# Mutating a nanobody against a RelE/StbE family toxin

The target was an addiction module toxin of the RelE/StbE family from Desulfuromonadia, possibly a single domain of the protein. The site was mostly helical, with a short stretch of strand alongside.

Target sequence: MRVEWTTGAQRNLDSIERYIARDNPTAAAKTVLKIVKRTFSQLSTQPSSGKPGRIDGTRELIFTEFPYIVIYTVRQDAVFILRVFHTSQCLENLPEQ

Starting nanobody: QVQLQESGGGLVQAGGSLRLSCKASGILSNILFLTWYRQAPGKERELVALITRRGYTLTVDSVKGRFTISRDNVQNTVYLEMNNLKPEDTAVYYCNALKFRGQEEYWGQGTQVTVSS

The target's strand contributed Val3 to Trp5, while its helices offered hydrophobic residues such as Val32, Leu33 and Val36 and charged ones such as Asp14, Glu17 and Lys37. Numbering is sequential along each chain, with no antibody scheme applied.

All structures and outcomes here were computed, and none was tested at the bench. Each design carried one nanobody mutation and was compared with the baseline, the best design up to that point.

## 1. Arginine 101 to glycine

When arginine 101 was changed to glycine, predicted binding went down sharply. This CDR3 arginine had only grazed the target's Val3 and Glu4, yet with glycine the nanobody could not be placed reliably. Such light contacts hardly explained the loss; glycine may have made the loop too flexible.

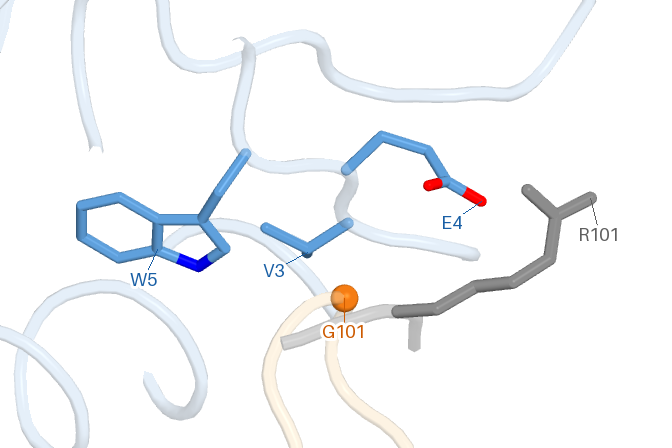
Arginine 101 (gray) to glycine (orange), with the target's Val3, Glu4 and Trp5 in blue. Throughout, dashed lines are the polar contacts of just the one model drawn; the discussion ignores those that don't recur across predictions.

## 2. Asparagine 30 to glutamine

Swapping asparagine 30 to glutamine left a much weaker predicted binder. Asn30, in CDR1, had just brushed the target's Gln10, and the longer amide gave no dependable complex. The contacts did not reveal why.

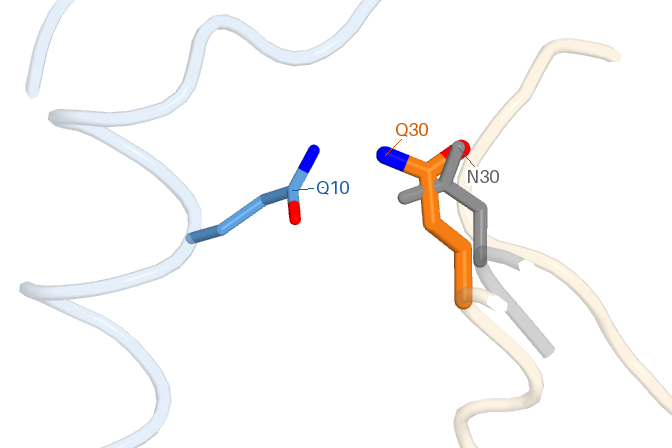
Asparagine 30 to glutamine, beside the target's Gln10.

## 3. Leucine 58 to tyrosine

Leucine 58 to tyrosine made little difference to modelled complex formation. The CDR2 leucine had skimmed the target's Thr26, Ala29, Lys30 and Leu33, whereas tyrosine rested against Thr26 and Lys30. There seemed to be room for a ring but no reward, and leucine was retained.

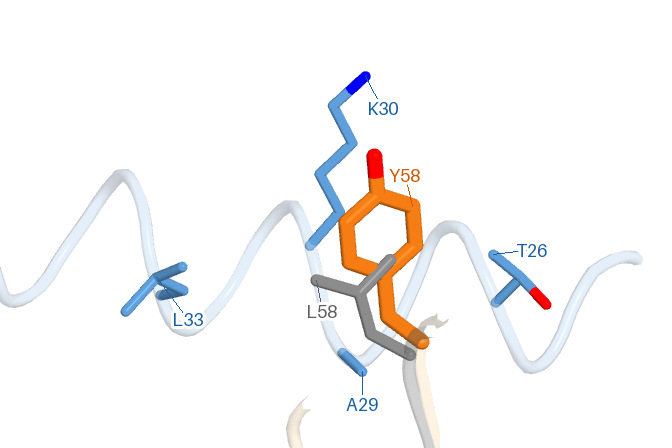
Leucine 58 to tyrosine, with the target's Thr26, Ala29, Lys30 and Leu33.

## 4. Threonine 57 to valine

The thing to know about threonine 57 to valine is that it left the predicted interaction about the same. Both of these similarly shaped side chains made only glancing contact from CDR2 with the target's Pro25, Thr26 and Ala29, suggesting that the hydroxyl was dispensable. The baseline stood.

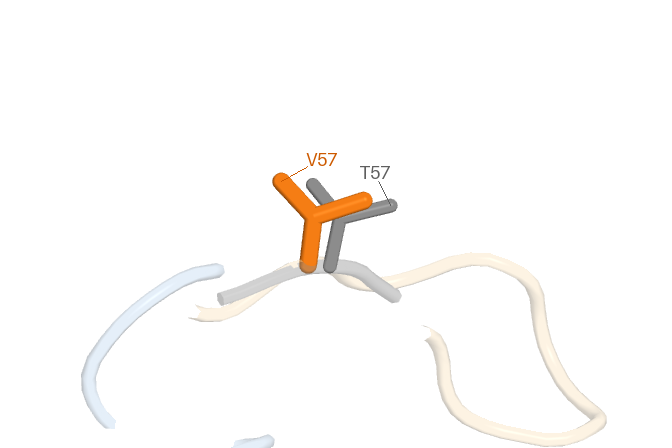
Threonine 57 to valine, with no target residue near enough to draw.

## 5. Phenylalanine 100 to tyrosine

The phenylalanine 100 to tyrosine variant was modelled as a badly compromised binder. Phe100, in CDR3, had nestled against the target's Trp5, Gln10 and Leu13, and the mutant found no convincing position. The extra hydroxyl was perhaps too bulky or too polar for that partly hydrophobic patch.

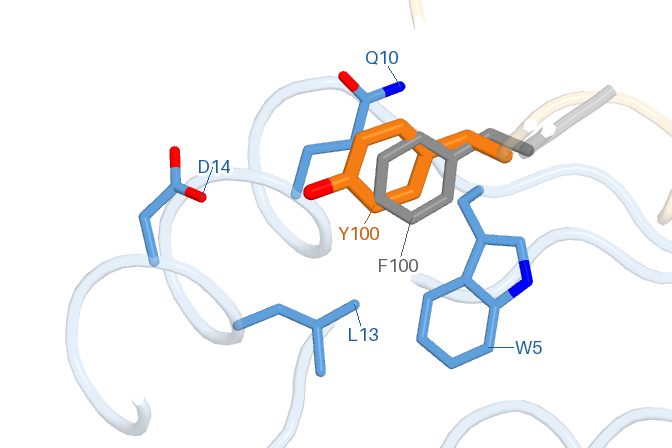
Phenylalanine 100 to tyrosine, with the target's Trp5, Gln10, Leu13 and Asp14.

## 6. Threonine 52 to glutamate

On changing threonine 52 to glutamate, computed binding fell steeply. This CDR2 threonine had hydrogen-bonded to the target's Glu17 and sat against both it and Ala29. No reliable complex emerged with glutamate, plausibly because a longer, negatively charged side chain now faced the target's own carboxylate.

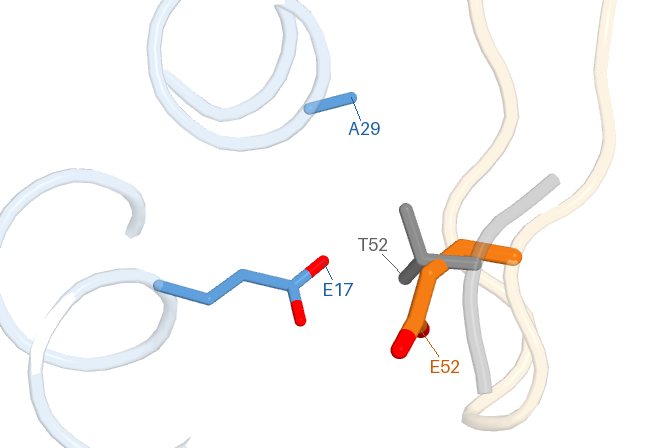
Threonine 52 to glutamate, with the target's Glu17 and Ala29.

## 7. Threonine 57 to alanine

With threonine 57 to alanine, the nanobody ended up a far weaker predicted binder. Threonine had scarcely reached the target's Pro25, Thr26 and Ala29, yet alanine left the binding mode uncertain. Since valine had been tolerated, a branched side chain may have helped support CDR2 in this baseline.

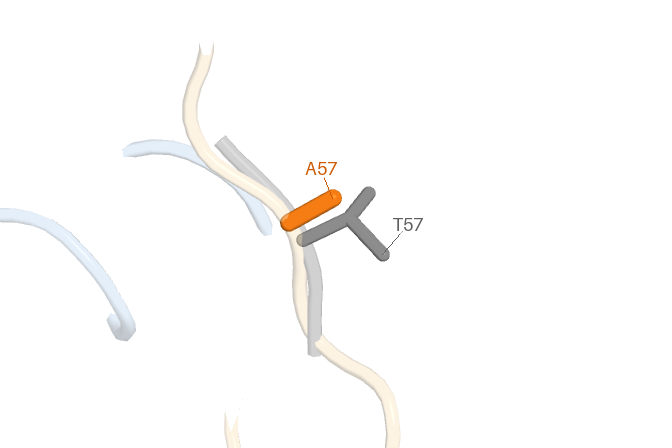
Threonine 57 to alanine, with no target residue within drawing distance.

## 8. Glutamine 103 to tyrosine

Glutamine 103 to tyrosine brought a gain in modelled complex formation. The CDR3 glutamine had hydrogen-bonded to the target's Trp5 and the backbone of Val36, and leaned on Phe40. Tyrosine instead lay against Val36 and Phe40 and hydrogen-bonded to Lys37. A ring with a polar tip probably suited this hydrophobic patch with its charged neighbour.

Elsewhere, the nanobody's Arg101 gained a backbone-to-backbone hydrogen bond with target Trp5, while its Arg53 lost a hydrogen bond to target Gln10 and its Arg54 stopped packing against target Asp14. This design became the baseline.

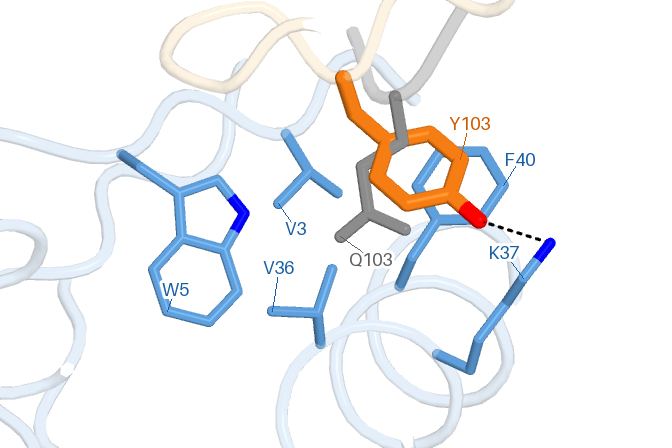
Glutamine 103 to tyrosine, with the target's Trp5, Val36, Lys37 and Phe40.

## 9. Leucine 58 to threonine

The point about leucine 58 to threonine is that it weakened the predicted interaction. Threonine settled against the target's Thr26, Ala29 and Lys30, which leucine had merely brushed, but gave up a faint contact with Leu33. The contacts offered no clear explanation, and closer packing was no guarantee of improvement.

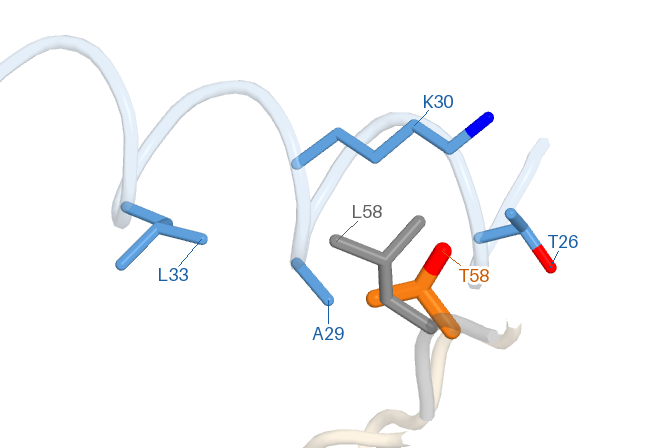
Leucine 58 to threonine, with the target's Thr26, Ala29, Lys30 and Leu33.

## 10. Arginine 101 to serine

The arginine 101 to serine variant behaved as a poorer binder in the prediction. Arginine had paired with the backbone of the target's Trp5 and hydrogen-bonded to Thr7. Serine bonded to target Glu4 instead, as did the backbone of the nanobody's Gly102, and its Arg54 regained packing against target Asp14. Apparently these did not replace arginine's hold along the strand.

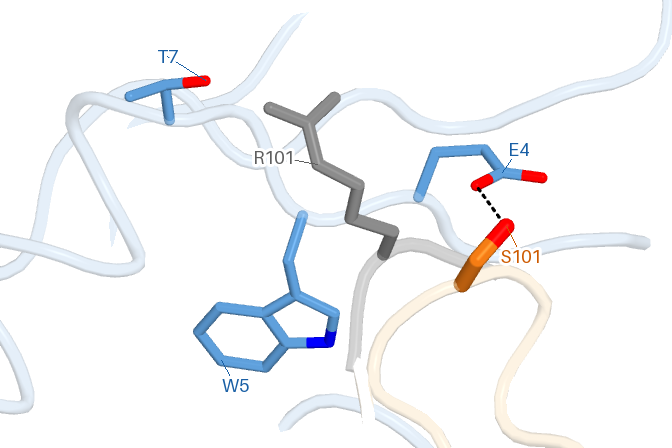
Arginine 101 to serine, with the target's Glu4, Trp5 and Thr7.

## 11. Leucine 58 to tyrosine

When leucine 58 to tyrosine was made on the Tyr103 baseline, predicted binding stayed roughly put. The ring again replaced light contacts with packing against the target's Thr26 and Lys30, and again it was not carried forward.

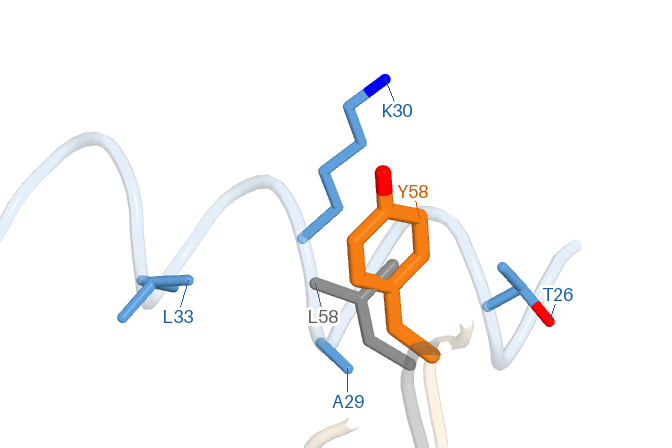
Leucine 58 to tyrosine, near the target's Thr26, Ala29, Lys30 and Leu33.

## 12. Tyrosine 56 to leucine

Swapping tyrosine 56 to leucine produced a much weaker modelled binder. The CDR2 tyrosine had spanned the target's Glu17, Ala21 and Pro25, whereas leucine kept only the packing against Glu17. A flat ring seemed to cover this surface better than a branched aliphatic chain.

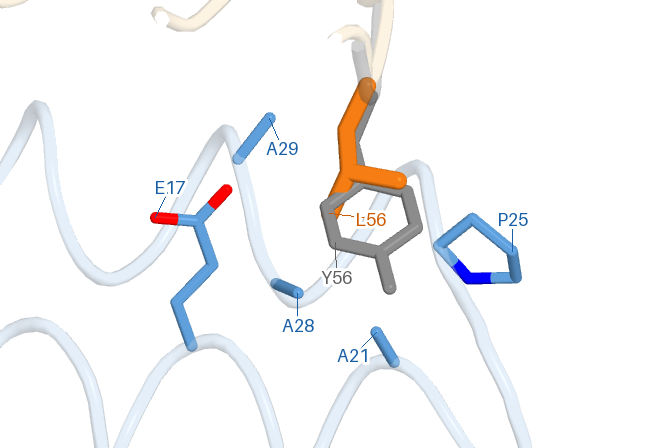
Tyrosine 56 to leucine, with the target's Glu17, Ala21 and Pro25.

## 13. Leucine 50 to isoleucine

Leucine 50 to isoleucine caused a large loss in predicted complex formation. Leu50, in CDR2, had rested on the target's Leu33, and its isomer yielded no trustworthy arrangement. As both are hydrophobic, the likely problem was shape, with isoleucine branching closer to the backbone.

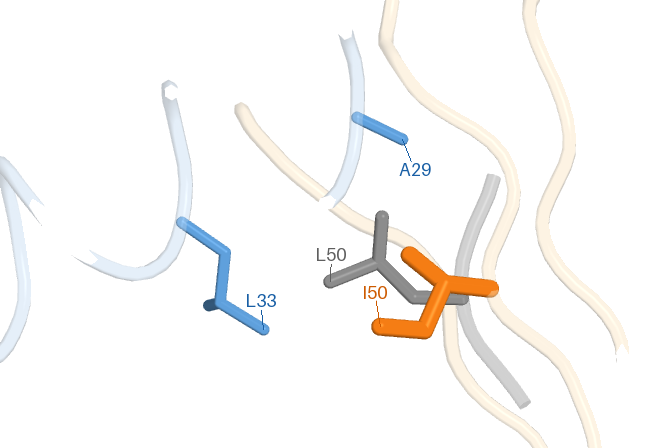
Leucine 50 to isoleucine, with the target's Ala29 and Leu33.

## 14. Threonine 57 to alanine

On the Tyr103 baseline, threonine 57 to alanine left the computed interaction essentially alone. Threonine had grazed the target's Thr26 and Ala29, while alanine's backbone hydrogen-bonded to Thr26. The same mutation had been very costly in design 7, so any need for branching depended on context; perhaps Tyr103 made the complex more forgiving. Threonine was kept.

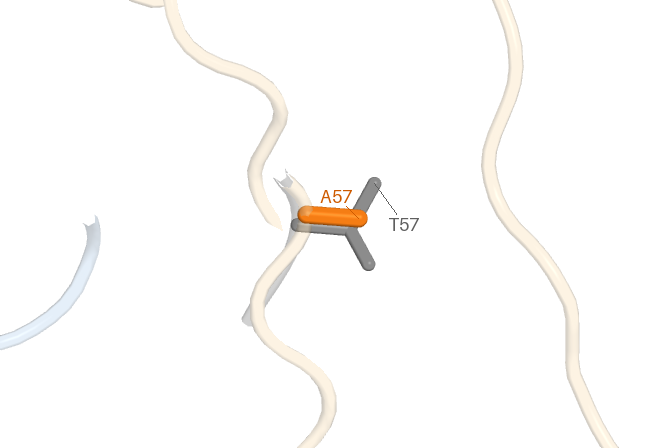
Threonine 57 to alanine, with no target residue close enough to show.

## 15. Phenylalanine 100 to tyrosine

The phenylalanine 100 to tyrosine variant of the Tyr103 baseline was predicted to be a compromised binder, though less severely than in design 5. Either ring lay against the target's Gln10, and the nanobody's Leu32 gained packing against target Val32. These contacts did not account for the loss, but the hydroxyl was disfavoured in both backgrounds.

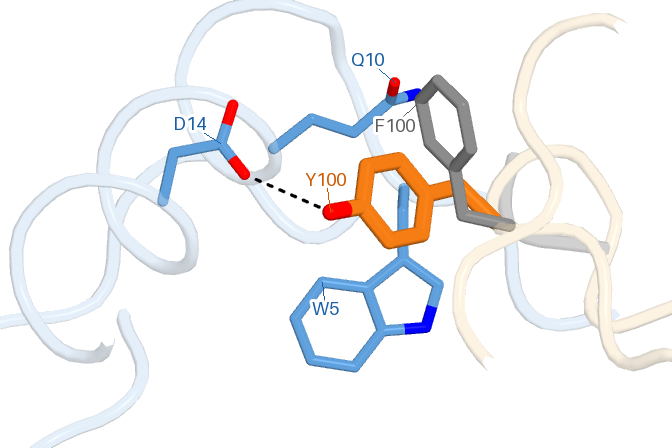
Phenylalanine 100 to tyrosine, with the target's Trp5, Gln10 and Asp14.

## 16. Leucine 32 to phenylalanine

When leucine 32 was changed to phenylalanine, predicted binding held about level. This CDR1 position kept its contact with the target's Val36 and now reached Trp5. The nanobody's Phe33 and Arg54 gained packing against target Val36 and Asp14 respectively, and its Gly102 backbone bonded to target Glu4, but its Arg101 lost the backbone pairing with Trp5. The gains and loss may have cancelled, and leucine stayed.

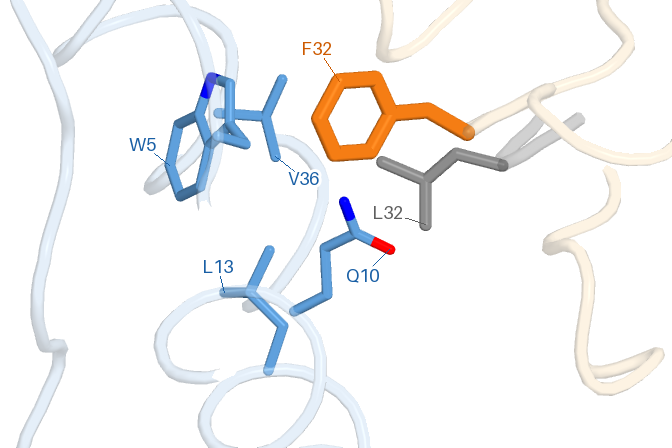
Leucine 32 to phenylalanine, with the target's Trp5, Gln10, Leu13 and Val36.

## 17. Tyrosine 56 to histidine

With tyrosine 56 to histidine, the nanobody ended up a far stronger predicted binder. Histidine preserved the packing against the target's Glu17, Ala21 and Pro25 and added a hydrogen bond to Glu17. Nearby, the nanobody's Arg54 formed a salt bridge with target Asp14. The imidazole probably supplied the flat face that leucine had lacked, together with a donor well placed for the carboxylate. This design became the baseline.

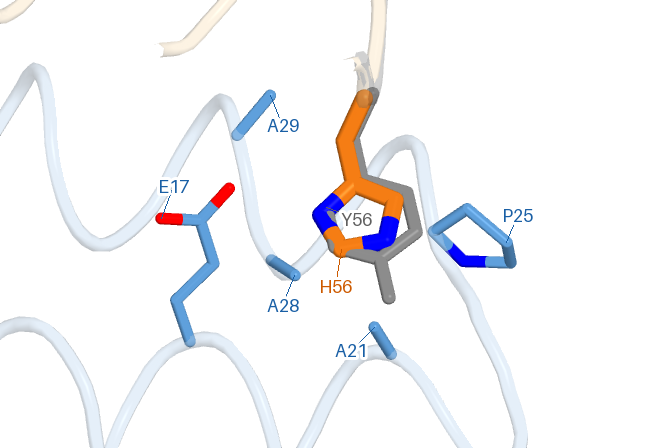
Tyrosine 56 to histidine, with the target's Glu17, Ala21 and Pro25.

## 18. Phenylalanine 33 to isoleucine

Phenylalanine 33 to isoleucine meant a heavy loss in modelled complex formation. The CDR1 ring had covered the target's Val32 and Leu33, whereas isoleucine packed only against Leu33. The nanobody's Leu32 picked up target Val32 and its Arg53 formed a salt bridge with target Asp14, but neither appeared to make up for the ring's hydrophobic coverage.

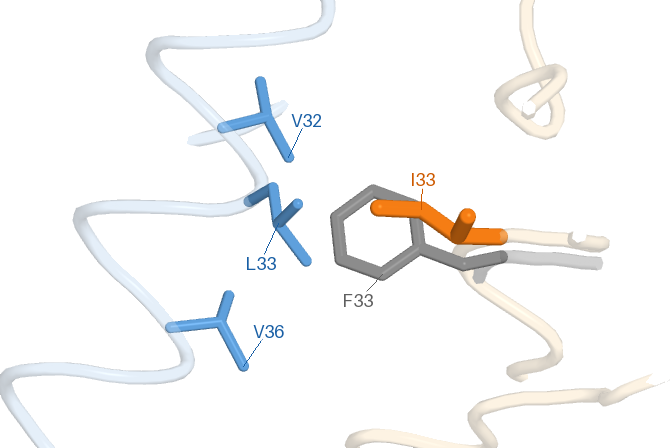
Phenylalanine 33 to isoleucine, with the target's Val32, Leu33 and Val36.

## The final design

Design 17 was the best overall, combining glutamine 103 to tyrosine with tyrosine 56 to histidine. It was predicted to bind far better than the starting nanobody, and its interface was modelled with confidence.

Final sequence: QVQLQESGGGLVQAGGSLRLSCKASGILSNILFLTWYRQAPGKERELVALITRRGHTLTVDSVKGRFTISRDNVQNTVYLEMNNLKPEDTAVYYCNALKFRGYEEYWGQGTQVTVSS

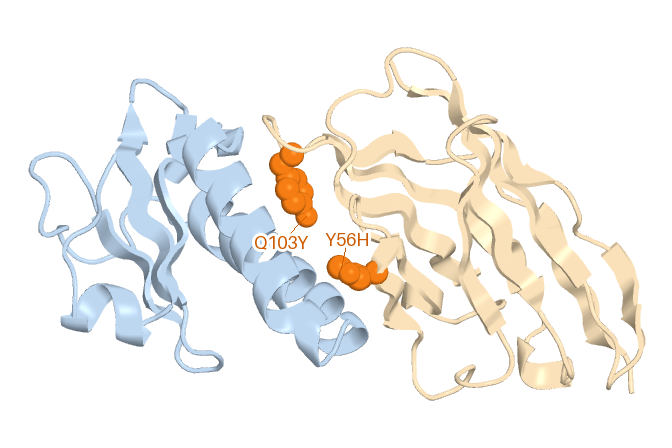
The final complex, with the target pale blue, the nanobody pale orange and its mutated His56 and Tyr103 side chains as orange spheres.

## What this target wants from a binder

Against the target's hydrophobic helical face, the predictions favoured well-fitted nonpolar side chains: the nanobody's Phe33 over target Val32 and Leu33, its Leu50 on target Leu33, and leucine or phenylalanine at position 32 against target Val36. The nanobody's Tyr103 extended this cover to target Phe40 and hydrogen-bonded to target Lys37, which also formed a salt bridge with the nanobody's Glu105.

At the target's acidic Asp14 and Glu17, they favoured donors and positive charge, supplied by the nanobody's Thr52, Arg54 and the compact ring of His56, although Arg54 was never varied. Around the target's Trp5, they preferred phenylalanine at nanobody position 100 and arginine at 101, its backbone paired with the strand.

The predictions argued against an acid at nanobody position 52, leucine at 56, isoleucine at 33 or 50, tyrosine at 100, and glycine or serine at 101. Positions 57 and 58 accepted some changes without benefit, but light contact did not make a residue safe to mutate: glutamine at 30, threonine at 58 and, in one background, alanine at 57 all lowered predicted binding.